# Nanobody substitutions against an Asgard translation initiation factor 1A

The target was translation initiation factor 1A from the Asgard group: MSPRRKDSSETETFRVRTPRRQDGEIFGIIIQMLGHDRVRVRCEDEEIRVGRIPGRMKKRVWMRVGDTVLVVPWAFQSDEKCDVVWRYRNNEIEWLKSRGILKMF

The starting nanobody, numbered sequentially along its chain: QVQLQESGGGLVQAGGSLRLSCAASGSIFSAYRMGWYRQAPGKQRELVAAISSRGIITYANSVKGRFTISRDNAANTVYLQMNSLKPEDTAVYYCNVKQIGASGERDQYWGQGTQVTVSS

This is the structural model for those sequences.
Amino acid sequence: MSPRRKDSSETETFRVRTPRRQDGEIFGIIIQMLGHDRVRVRCEDEEIRVGRIPGRMKKRVWMRVGDTVLVVPWAFQSDEKCDVVWRYRNNEIEWLKSRGILKMF
Amino acid sequence: QVQLQESGGGLVQAGGSLRLSCAASGSIFSAYRMGWYRQAPGKQRELVAAISSRGIITYANSVKGRFTISRDNAANTVYLQMNSLKPEDTAVYYCNVKQIGASGERDQYWGQGTQVTVSS
């Protein structure tokens, strides 16, 4: 059954994570690496925040300036701080733009 | 140079509703984010809700489903509809407007605050 690895996968092969708005997820672009698992992110709501990269992501995901990410503003200091929760690949960014889900900011 | 005029606060019973409004005037060019913050006695000021010029909305978890923010860009006015009010919502509510200044700097402005008191 090709679904597994599949191209099968025609229905499920290419899935692009979209922001869960009810959970506070918004797009951002990394504008500066700050060290110590921190990045500066220009966010979709036009705020600039310091984003925390969780340990599980830093082992698996290499981030750099210019990357498109999903972030969640913190409950405390929500204008200044956020968590990075996803990093997009270029084909995913193209898909999001073509569907109008990601707009320039 | 930006003046913020808040209105709509007051005393209300638990379960009631209030609608806050805040009109910005003066040297307002490009308000990229408008919002409401609140401060209860002995606590730090916290975000309640904010809305960007493109409609991206953030709510504090404690108000989701009960409060609705909106803005009128032509009037430079932001609104907060507060339903199902609880005593825990008692605070001074502050309007905040953020814009890009003439030299590209990020500026923000605060209102004087309006008291919201929710009695049980």

Nothing was tested at the bench, so all structures and effects on binding are computed predictions.

## Arginine 33 to leucine, isoleucine 56 to valine

The first candidate, arginine 33 to leucine with isoleucine 56 to valine, greatly underperformed the starting design in silico. In CDR1, Arg33 had formed salt bridges with the target's Asp45, Glu47 and Asp79, which a neutral leucine cannot do. The nanobody docked differently, with Leu33 against the target's Ala75, and Val56 in CDR2 lost isoleucine's packing on Glu44 and Asp45. The starting design remained the reference.

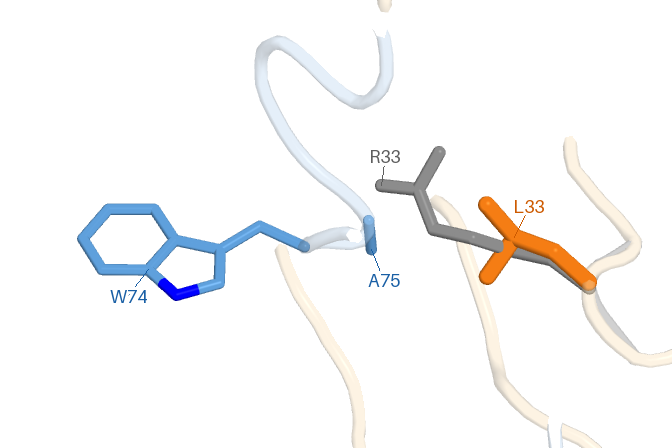
Arginine 33 to leucine near the target's Trp74 and Ala75, with the old binder laid onto the new pose (old side chain gray, new one orange, target residues blue). Here and below, any dashes link polar atoms that lie close in one sampled model; the text goes by what most predictions agree on, which may be fewer bonds.

## Arginine 106 to methionine

Changing arginine 106 to methionine in CDR3 had a negative predicted effect. Methionine still packed on the target's Ile48 but lacked arginine's hydrogen bond to the Glu46 backbone. Contacts also moved elsewhere, so that bond is only a possible explanation.

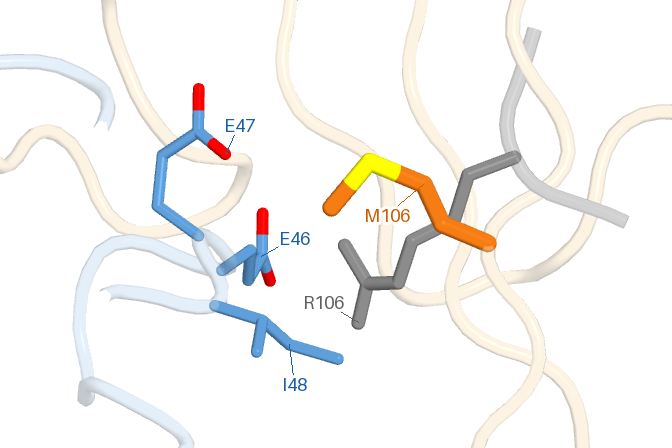
Arginine 106 to methionine beside the target's Glu46, Glu47 and Ile48.

## Serine 52 to asparagine, isoleucine 56 to histidine, arginine 106 to tyrosine

With serine 52 to asparagine, isoleucine 56 to histidine and arginine 106 to tyrosine, predicted affinity decreased sharply. No reliable complex emerged. Ser52 and Ile56 had both rested on the target's Asp45, where different shapes may fit poorly, but the three effects could not be separated.

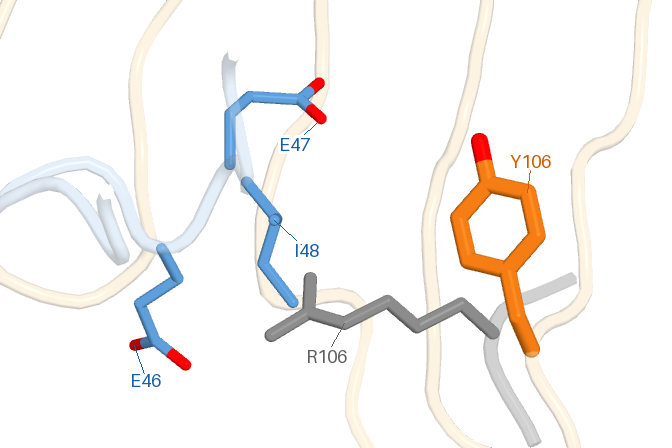
Arginine 106 to tyrosine, overlaid on the earlier pose near the target's Glu46, Glu47 and Ile48.

## Lysine 98 to asparagine

On its own, lysine 98 to asparagine was predicted to be highly deleterious, leaving the binding mode uncertain. This CDR3 lysine had formed salt bridges with the target's Glu47 and Asp79. Asparagine is shorter and uncharged, so it probably could neither reach nor compensate those carboxylates.

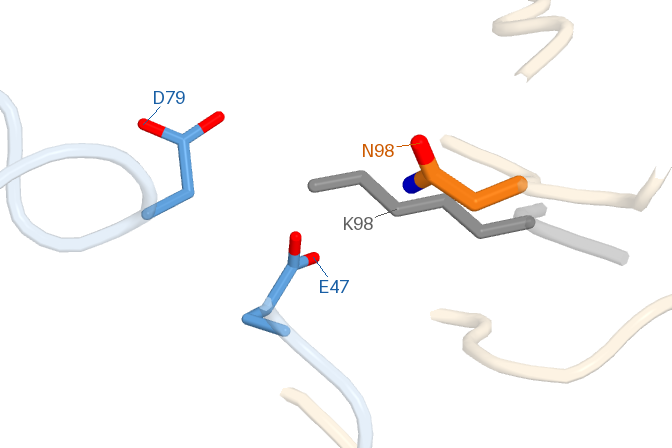
Lysine 98 to asparagine with the target's Glu47 and Asp79.

## Arginine 54 to phenylalanine, isoleucine 56 to arginine

Pairing arginine 54 to phenylalanine with isoleucine 56 to arginine made the modelled interaction much weaker, with no dependable pose. Phenylalanine could not reproduce Arg54's salt bridge to the target's Glu46. A new positive charge two positions along did not rescue the pair, despite the acidic residues nearby.

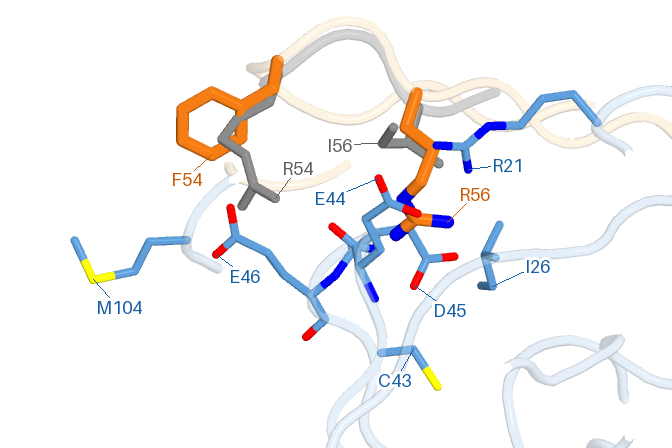
Arginine 54 to phenylalanine and isoleucine 56 to arginine, overlaid on the earlier pose around the target's Glu44, Asp45, Glu46 and Met104.

## Tyrosine 32 to tryptophan, serine 52 to valine, arginine 106 to lysine

Tyrosine 32 to tryptophan, serine 52 to valine and arginine 106 to lysine together had a strongly negative predicted effect. The nanobody could not be placed with confidence. Added bulk where Tyr32 met the target's Glu46, or where Ser52 met Asp45, may have contributed.

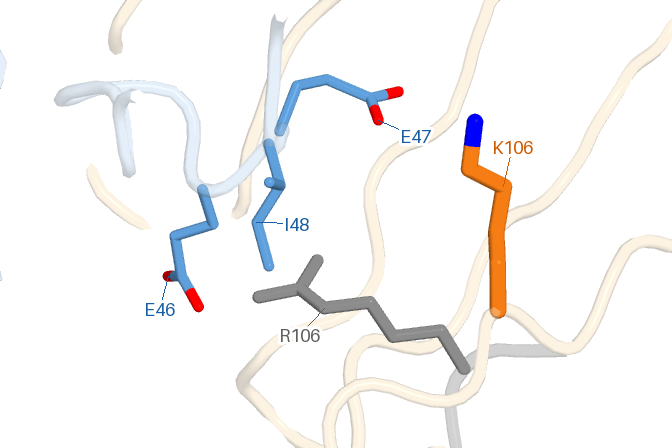
Arginine 106 to lysine, overlaid on the earlier pose near the target's Glu46, Glu47 and Ile48.

## Alanine 31 to asparagine

Alanine 31 to asparagine in CDR1 outperformed the reference in silico and took its place. Alanine had made no consistent contact, and asparagine only grazed the target's Glu46. The pose shifted: Arg33 traded its salt bridge with the target's Asp79 for a hydrogen bond to the Asp45 backbone, while the nanobody's Leu47 settled on Asp79. The same changes had accompanied methionine at 106, however, so they do not readily explain the gain.

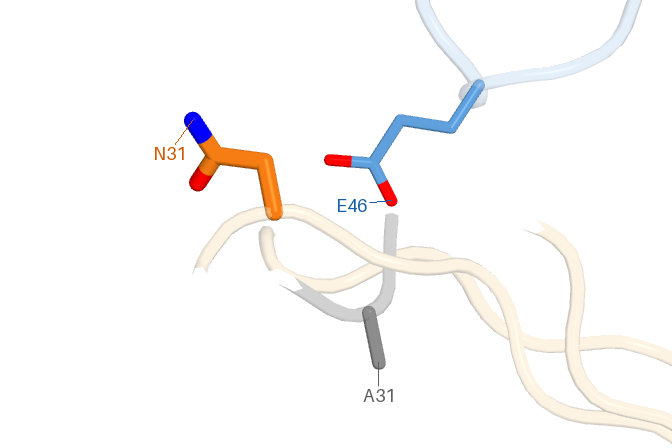
Alanine 31 to asparagine near the target's Glu46, with the old binder laid onto the new pose.

## Serine 52 to threonine, isoleucine 56 to aspartate, alanine 102 to serine

Predicted affinity fell steeply for serine 52 to threonine, isoleucine 56 to aspartate and alanine 102 to serine. No convincing pose was found. In the reference arrangement, Asp56 would face the target's Glu44 and Asp45, making charge repulsion a plausible cause.

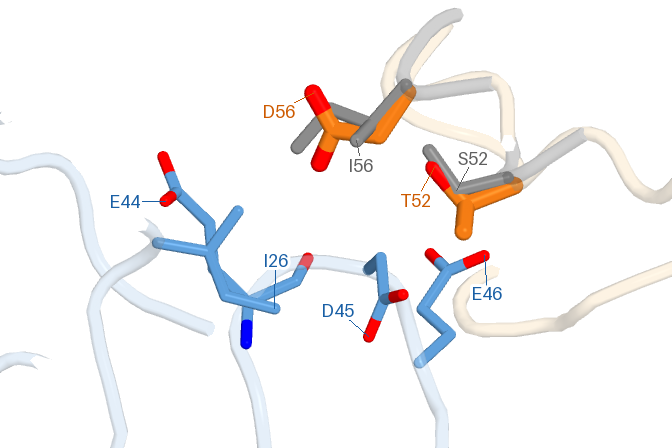
Isoleucine 56 to aspartate and serine 52 to threonine, overlaid on the earlier pose by the target's Glu44, Asp45 and Glu46.

## Tyrosine 32 to histidine, arginine 33 to glutamate, serine 52 to aspartate

Combining tyrosine 32 to histidine, arginine 33 to glutamate and serine 52 to aspartate was predicted to be very deleterious. The complex became uncertain. Arg33 had paired with the target's Asp45 and Glu47, and Ser52 had touched Asp45 and Glu46, so both new carboxylates were probably repelled.

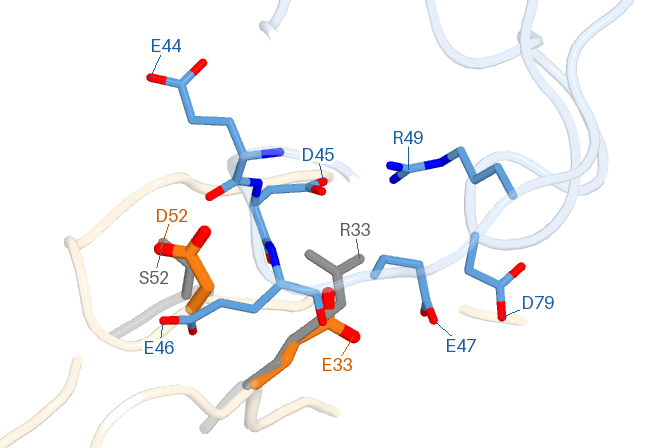
Arginine 33 to glutamate and serine 52 to aspartate, overlaid on the earlier pose near the target's Asp45, Glu46, Glu47 and Asp79.

## Serine 53 to alanine, isoleucine 56 to leucine, arginine 106 to lysine

The modelled interaction became far weaker with serine 53 to alanine, isoleucine 56 to leucine and arginine 106 to lysine. Ala53 kept a backbone hydrogen bond to the target's Glu46 but lost the one from serine's hydroxyl. Lys106 did not maintain the salt bridge that arginine made to Glu47 in this reference. Leu56 preserved isoleucine's packing, leaving the lost polar contacts as likelier causes.

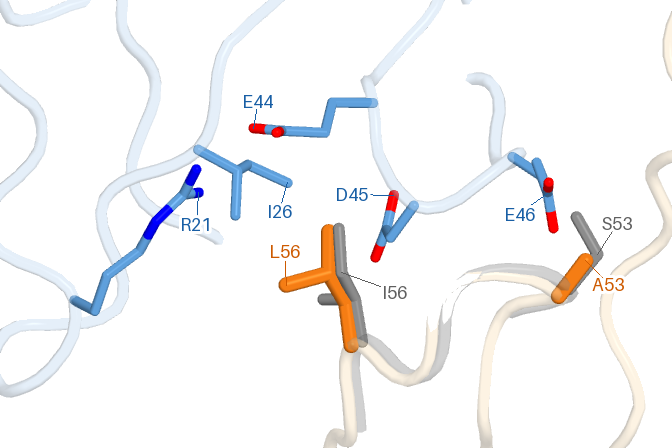
Isoleucine 56 to leucine and serine 53 to alanine beside the target's Glu44, Asp45 and Glu46.

## Threonine 58 to lysine

Threonine 58 to lysine in CDR2 underperformed by a wide margin in silico and gave no trustworthy pose. Threonine had lightly touched the target's Asp45, Arg49 and Ser78. Lysine may have been too long for this spot, or repelled by Arg49.

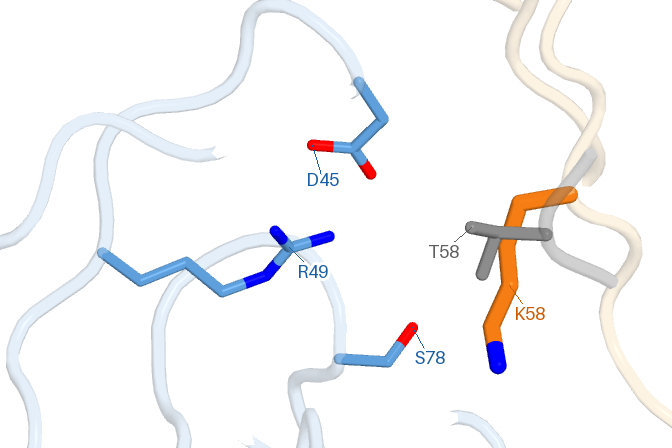
Threonine 58 to lysine with the target's Asp45, Arg49 and Ser78.

## Tyrosine 32 to asparagine, glycine 104 to asparagine

For tyrosine 32 to asparagine with glycine 104 to asparagine, predicted affinity increased, and the candidate became the reference. Position 32 still only brushed the target's Glu46. In CDR3, where glycine had offered little contact, Asn104 packed on the target's Ile31 and hydrogen bonded to Arg42. A backbone bond to Arg42 also passed from the nanobody's Ala102 to Gly101. The new CDR3 contacts suggest an explanation, although neither substitution was tried alone.

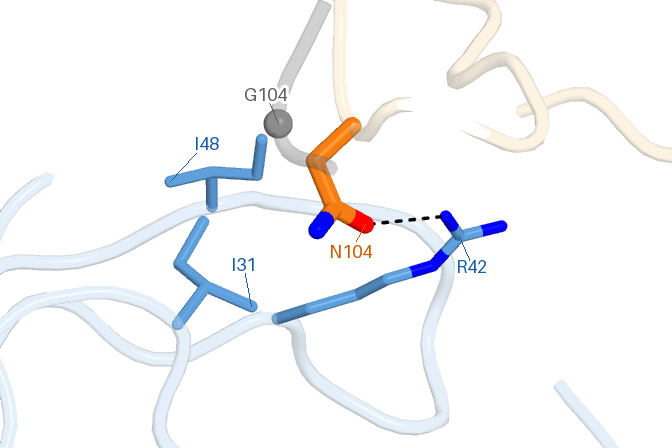
Glycine 104 to asparagine near the target's Ile31, Arg42 and Ile48.

## Isoleucine 56 to leucine, threonine 58 to asparagine, arginine 106 to glutamine

Isoleucine 56 to leucine, threonine 58 to asparagine and arginine 106 to glutamine were jointly predicted to be beneficial, and all were carried forward. Leu56 kept the packing on the target's Glu44 and Asp45, and Asn58 turned a glancing contact with Ser78 into a hydrogen bond. Gln106 gave up the salt bridge to Glu47 and packed on Ile48, while the nanobody's Arg33 stopped packing on Asp45. The gains apparently outweighed the losses, though individual contributions were unresolved.

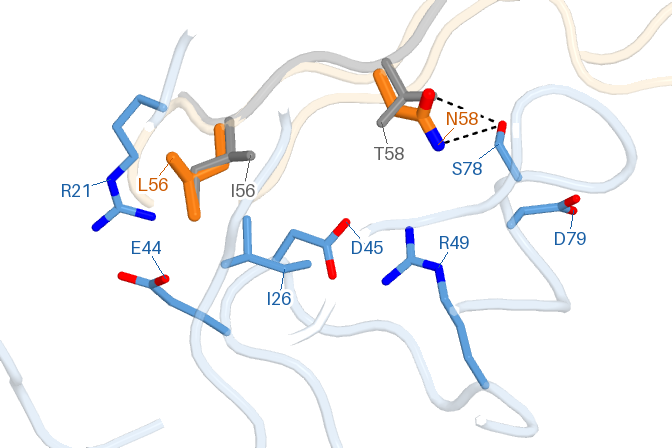
Isoleucine 56 to leucine and threonine 58 to asparagine near the target's Glu44, Asp45, Arg49 and Ser78.

## Isoleucine 100 to glutamate, asparagine 104 to lysine, glutamine 106 to asparagine

The predicted effect of isoleucine 100 to glutamate, asparagine 104 to lysine and glutamine 106 to asparagine was negative. Ile100 had packed on the target's Arg42, Glu46 and Ile48, whereas glutamate merely skimmed Arg42. Lys104 lay against Ile31 and Gln32 but lost the Arg42 hydrogen bond, and the nanobody's Ser53 lost its bonds to Glu46. A new bond from Asn106 to the Glu46 backbone seemingly could not compensate.

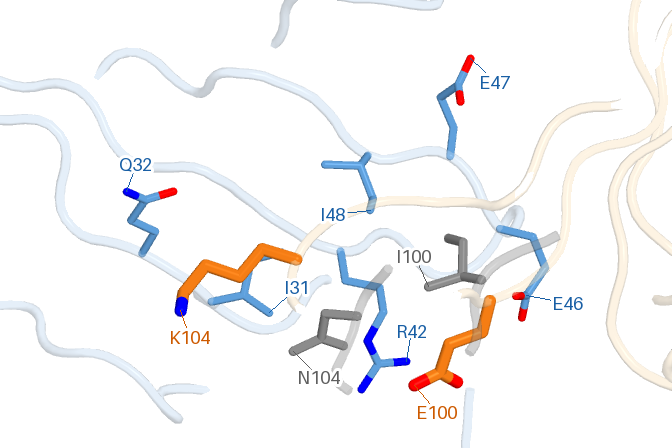
Asparagine 104 to lysine and isoleucine 100 to glutamate around the target's Ile31, Gln32, Arg42, Glu46 and Ile48.

## Asparagine 32 to arginine, leucine 56 to valine

Asparagine 32 to arginine plus leucine 56 to valine weakened the modelled interaction. Arg32 remained at the fringe of the target's Glu46 without forming a salt bridge. The shorter Val56 touched Asp45 but no longer Glu44, which may account for the decline.

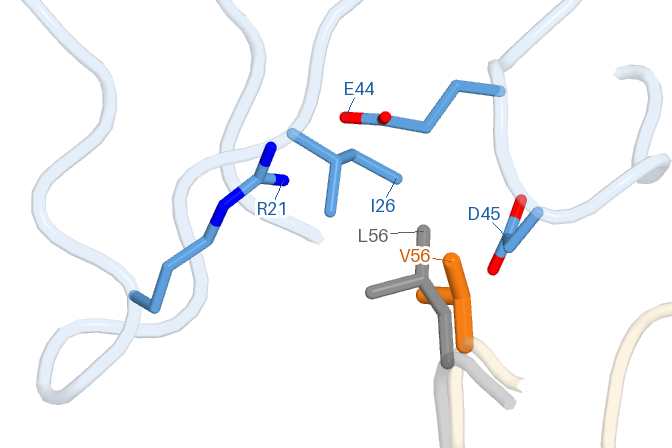
Leucine 56 to valine near the target's Glu44 and Asp45.

## Arginine 54 to tryptophan, lysine 98 to asparagine

A candidate carrying arginine 54 to tryptophan and lysine 98 to asparagine fell far below the reference in silico, with no settled pose. Arg54 had been hydrogen bonding to the backbone of the target's Lys103 and Met104. Since Asn98 alone had disrupted an earlier design, tryptophan's own effect remained unclear.

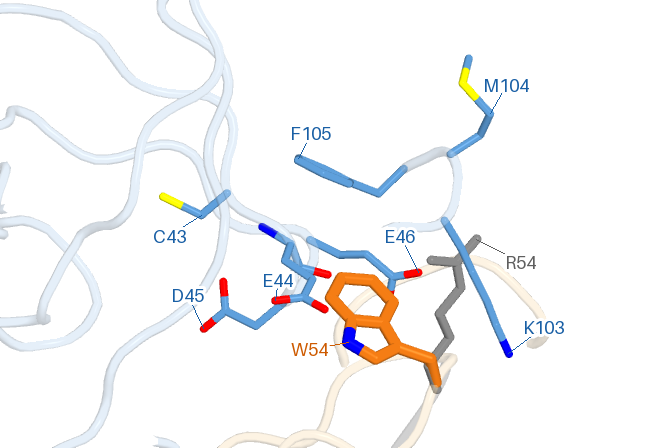
Arginine 54 to tryptophan, overlaid on the earlier pose near the target's Glu46, Lys103, Met104 and Phe105.

## Arginine 33 to phenylalanine

Predicted affinity dropped heavily with arginine 33 to phenylalanine, and the pose became unreliable. In this reference, Arg33 packed on the target's Glu46 and Glu47 without a steady salt bridge. Its charge and flexibility probably still suited that acidic surface better than a rigid, neutral ring.

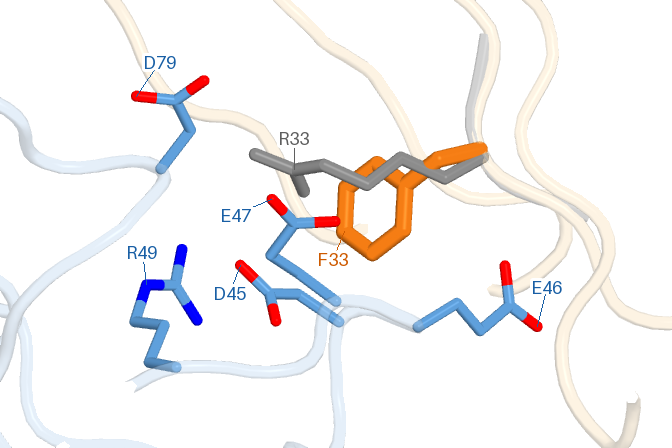
Arginine 33 to phenylalanine, overlaid on the earlier pose by the target's Asp45, Glu46, Glu47 and Asp79.

## Serine 53 to aspartate, asparagine 58 to aspartate, asparagine 104 to isoleucine

Together, serine 53 to aspartate, asparagine 58 to aspartate and asparagine 104 to isoleucine were predicted to be severely deleterious. No credible complex formed. The replaced residues had hydrogen bonded to the target's Glu46, Ser78 and Arg42, respectively. Asp53 would probably repel Glu46, and isoleucine's side chain cannot hydrogen bond.

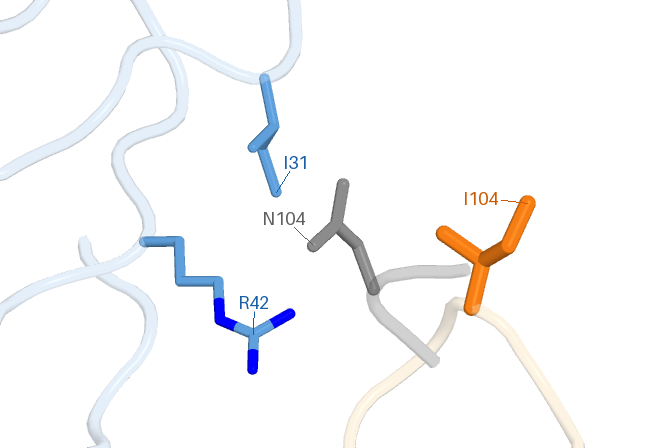
Asparagine 104 to isoleucine, overlaid on the earlier pose near the target's Ile31 and Arg42.

## Serine 52 to leucine, alanine 102 to glycine

Serine 52 to leucine with alanine 102 to glycine had a large negative predicted effect and left the placement in doubt. Leucine may have crowded the target's Asp45 and Glu46, where serine had fitted. Ala102 had no lasting contact, though glycine could have loosened CDR3.

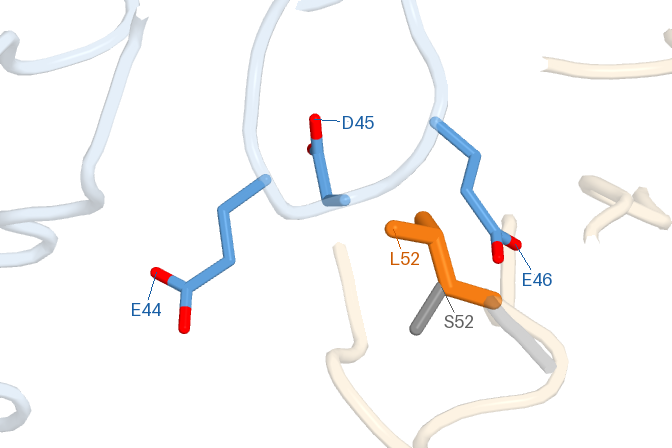
Serine 52 to leucine, overlaid on the earlier pose beside the target's Glu44, Asp45 and Glu46.

## What this target wants from a binder

The best design carried Asn31, Asn32, Leu56, Asn58, Asn104 and Gln106. It far outperformed the starting nanobody in silico and had a confidently modelled interface.

Its sequence was: QVQLQESGGGLVQAGGSLRLSCAASGSIFSNNRMGWYRQAPGKQRELVAAISSRGLINYANSVKGRFTISRDNAANTVYLQMNSLKPEDTAVYYCNVKQIGASNEQDQYWGQGTQVTVSS

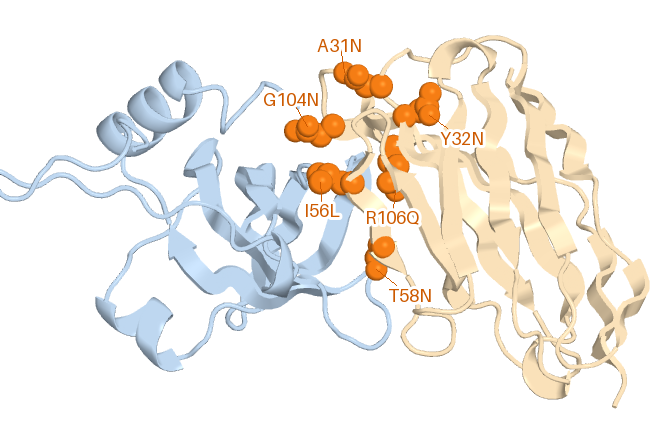
The final complex, with the target pale blue, the binder pale orange and side chains that differ from the start as orange spheres.

The predictions favored positive side chains at nanobody positions 33 and 98, facing the target's acidic stretch from Glu44 to Glu47 and its Asp79. The framework's Tyr37 and Leu47 also met Asp79, though neither was varied.

In CDR2, they favored small serines at 52 and 53 beside the target's Asp45 and Glu46, arginine at 54 reaching the target's C-terminal backbone, and leucine or isoleucine at 56. Neutral amides suited the edges: Asn31 near the target's Glu46, Asn58 bonding to Ser78, Asn104 bonding to Arg42 and Gln106 resting on Ile48. Ile100 supplied hydrophobic packing in CDR3. Most of these preferences came from combined substitutions and remain tentative.

The predictions argued against removing the charge at 33 or 98, adding carboxylates opposite the acidic patch, enlarging position 52 or placing lysine at 58.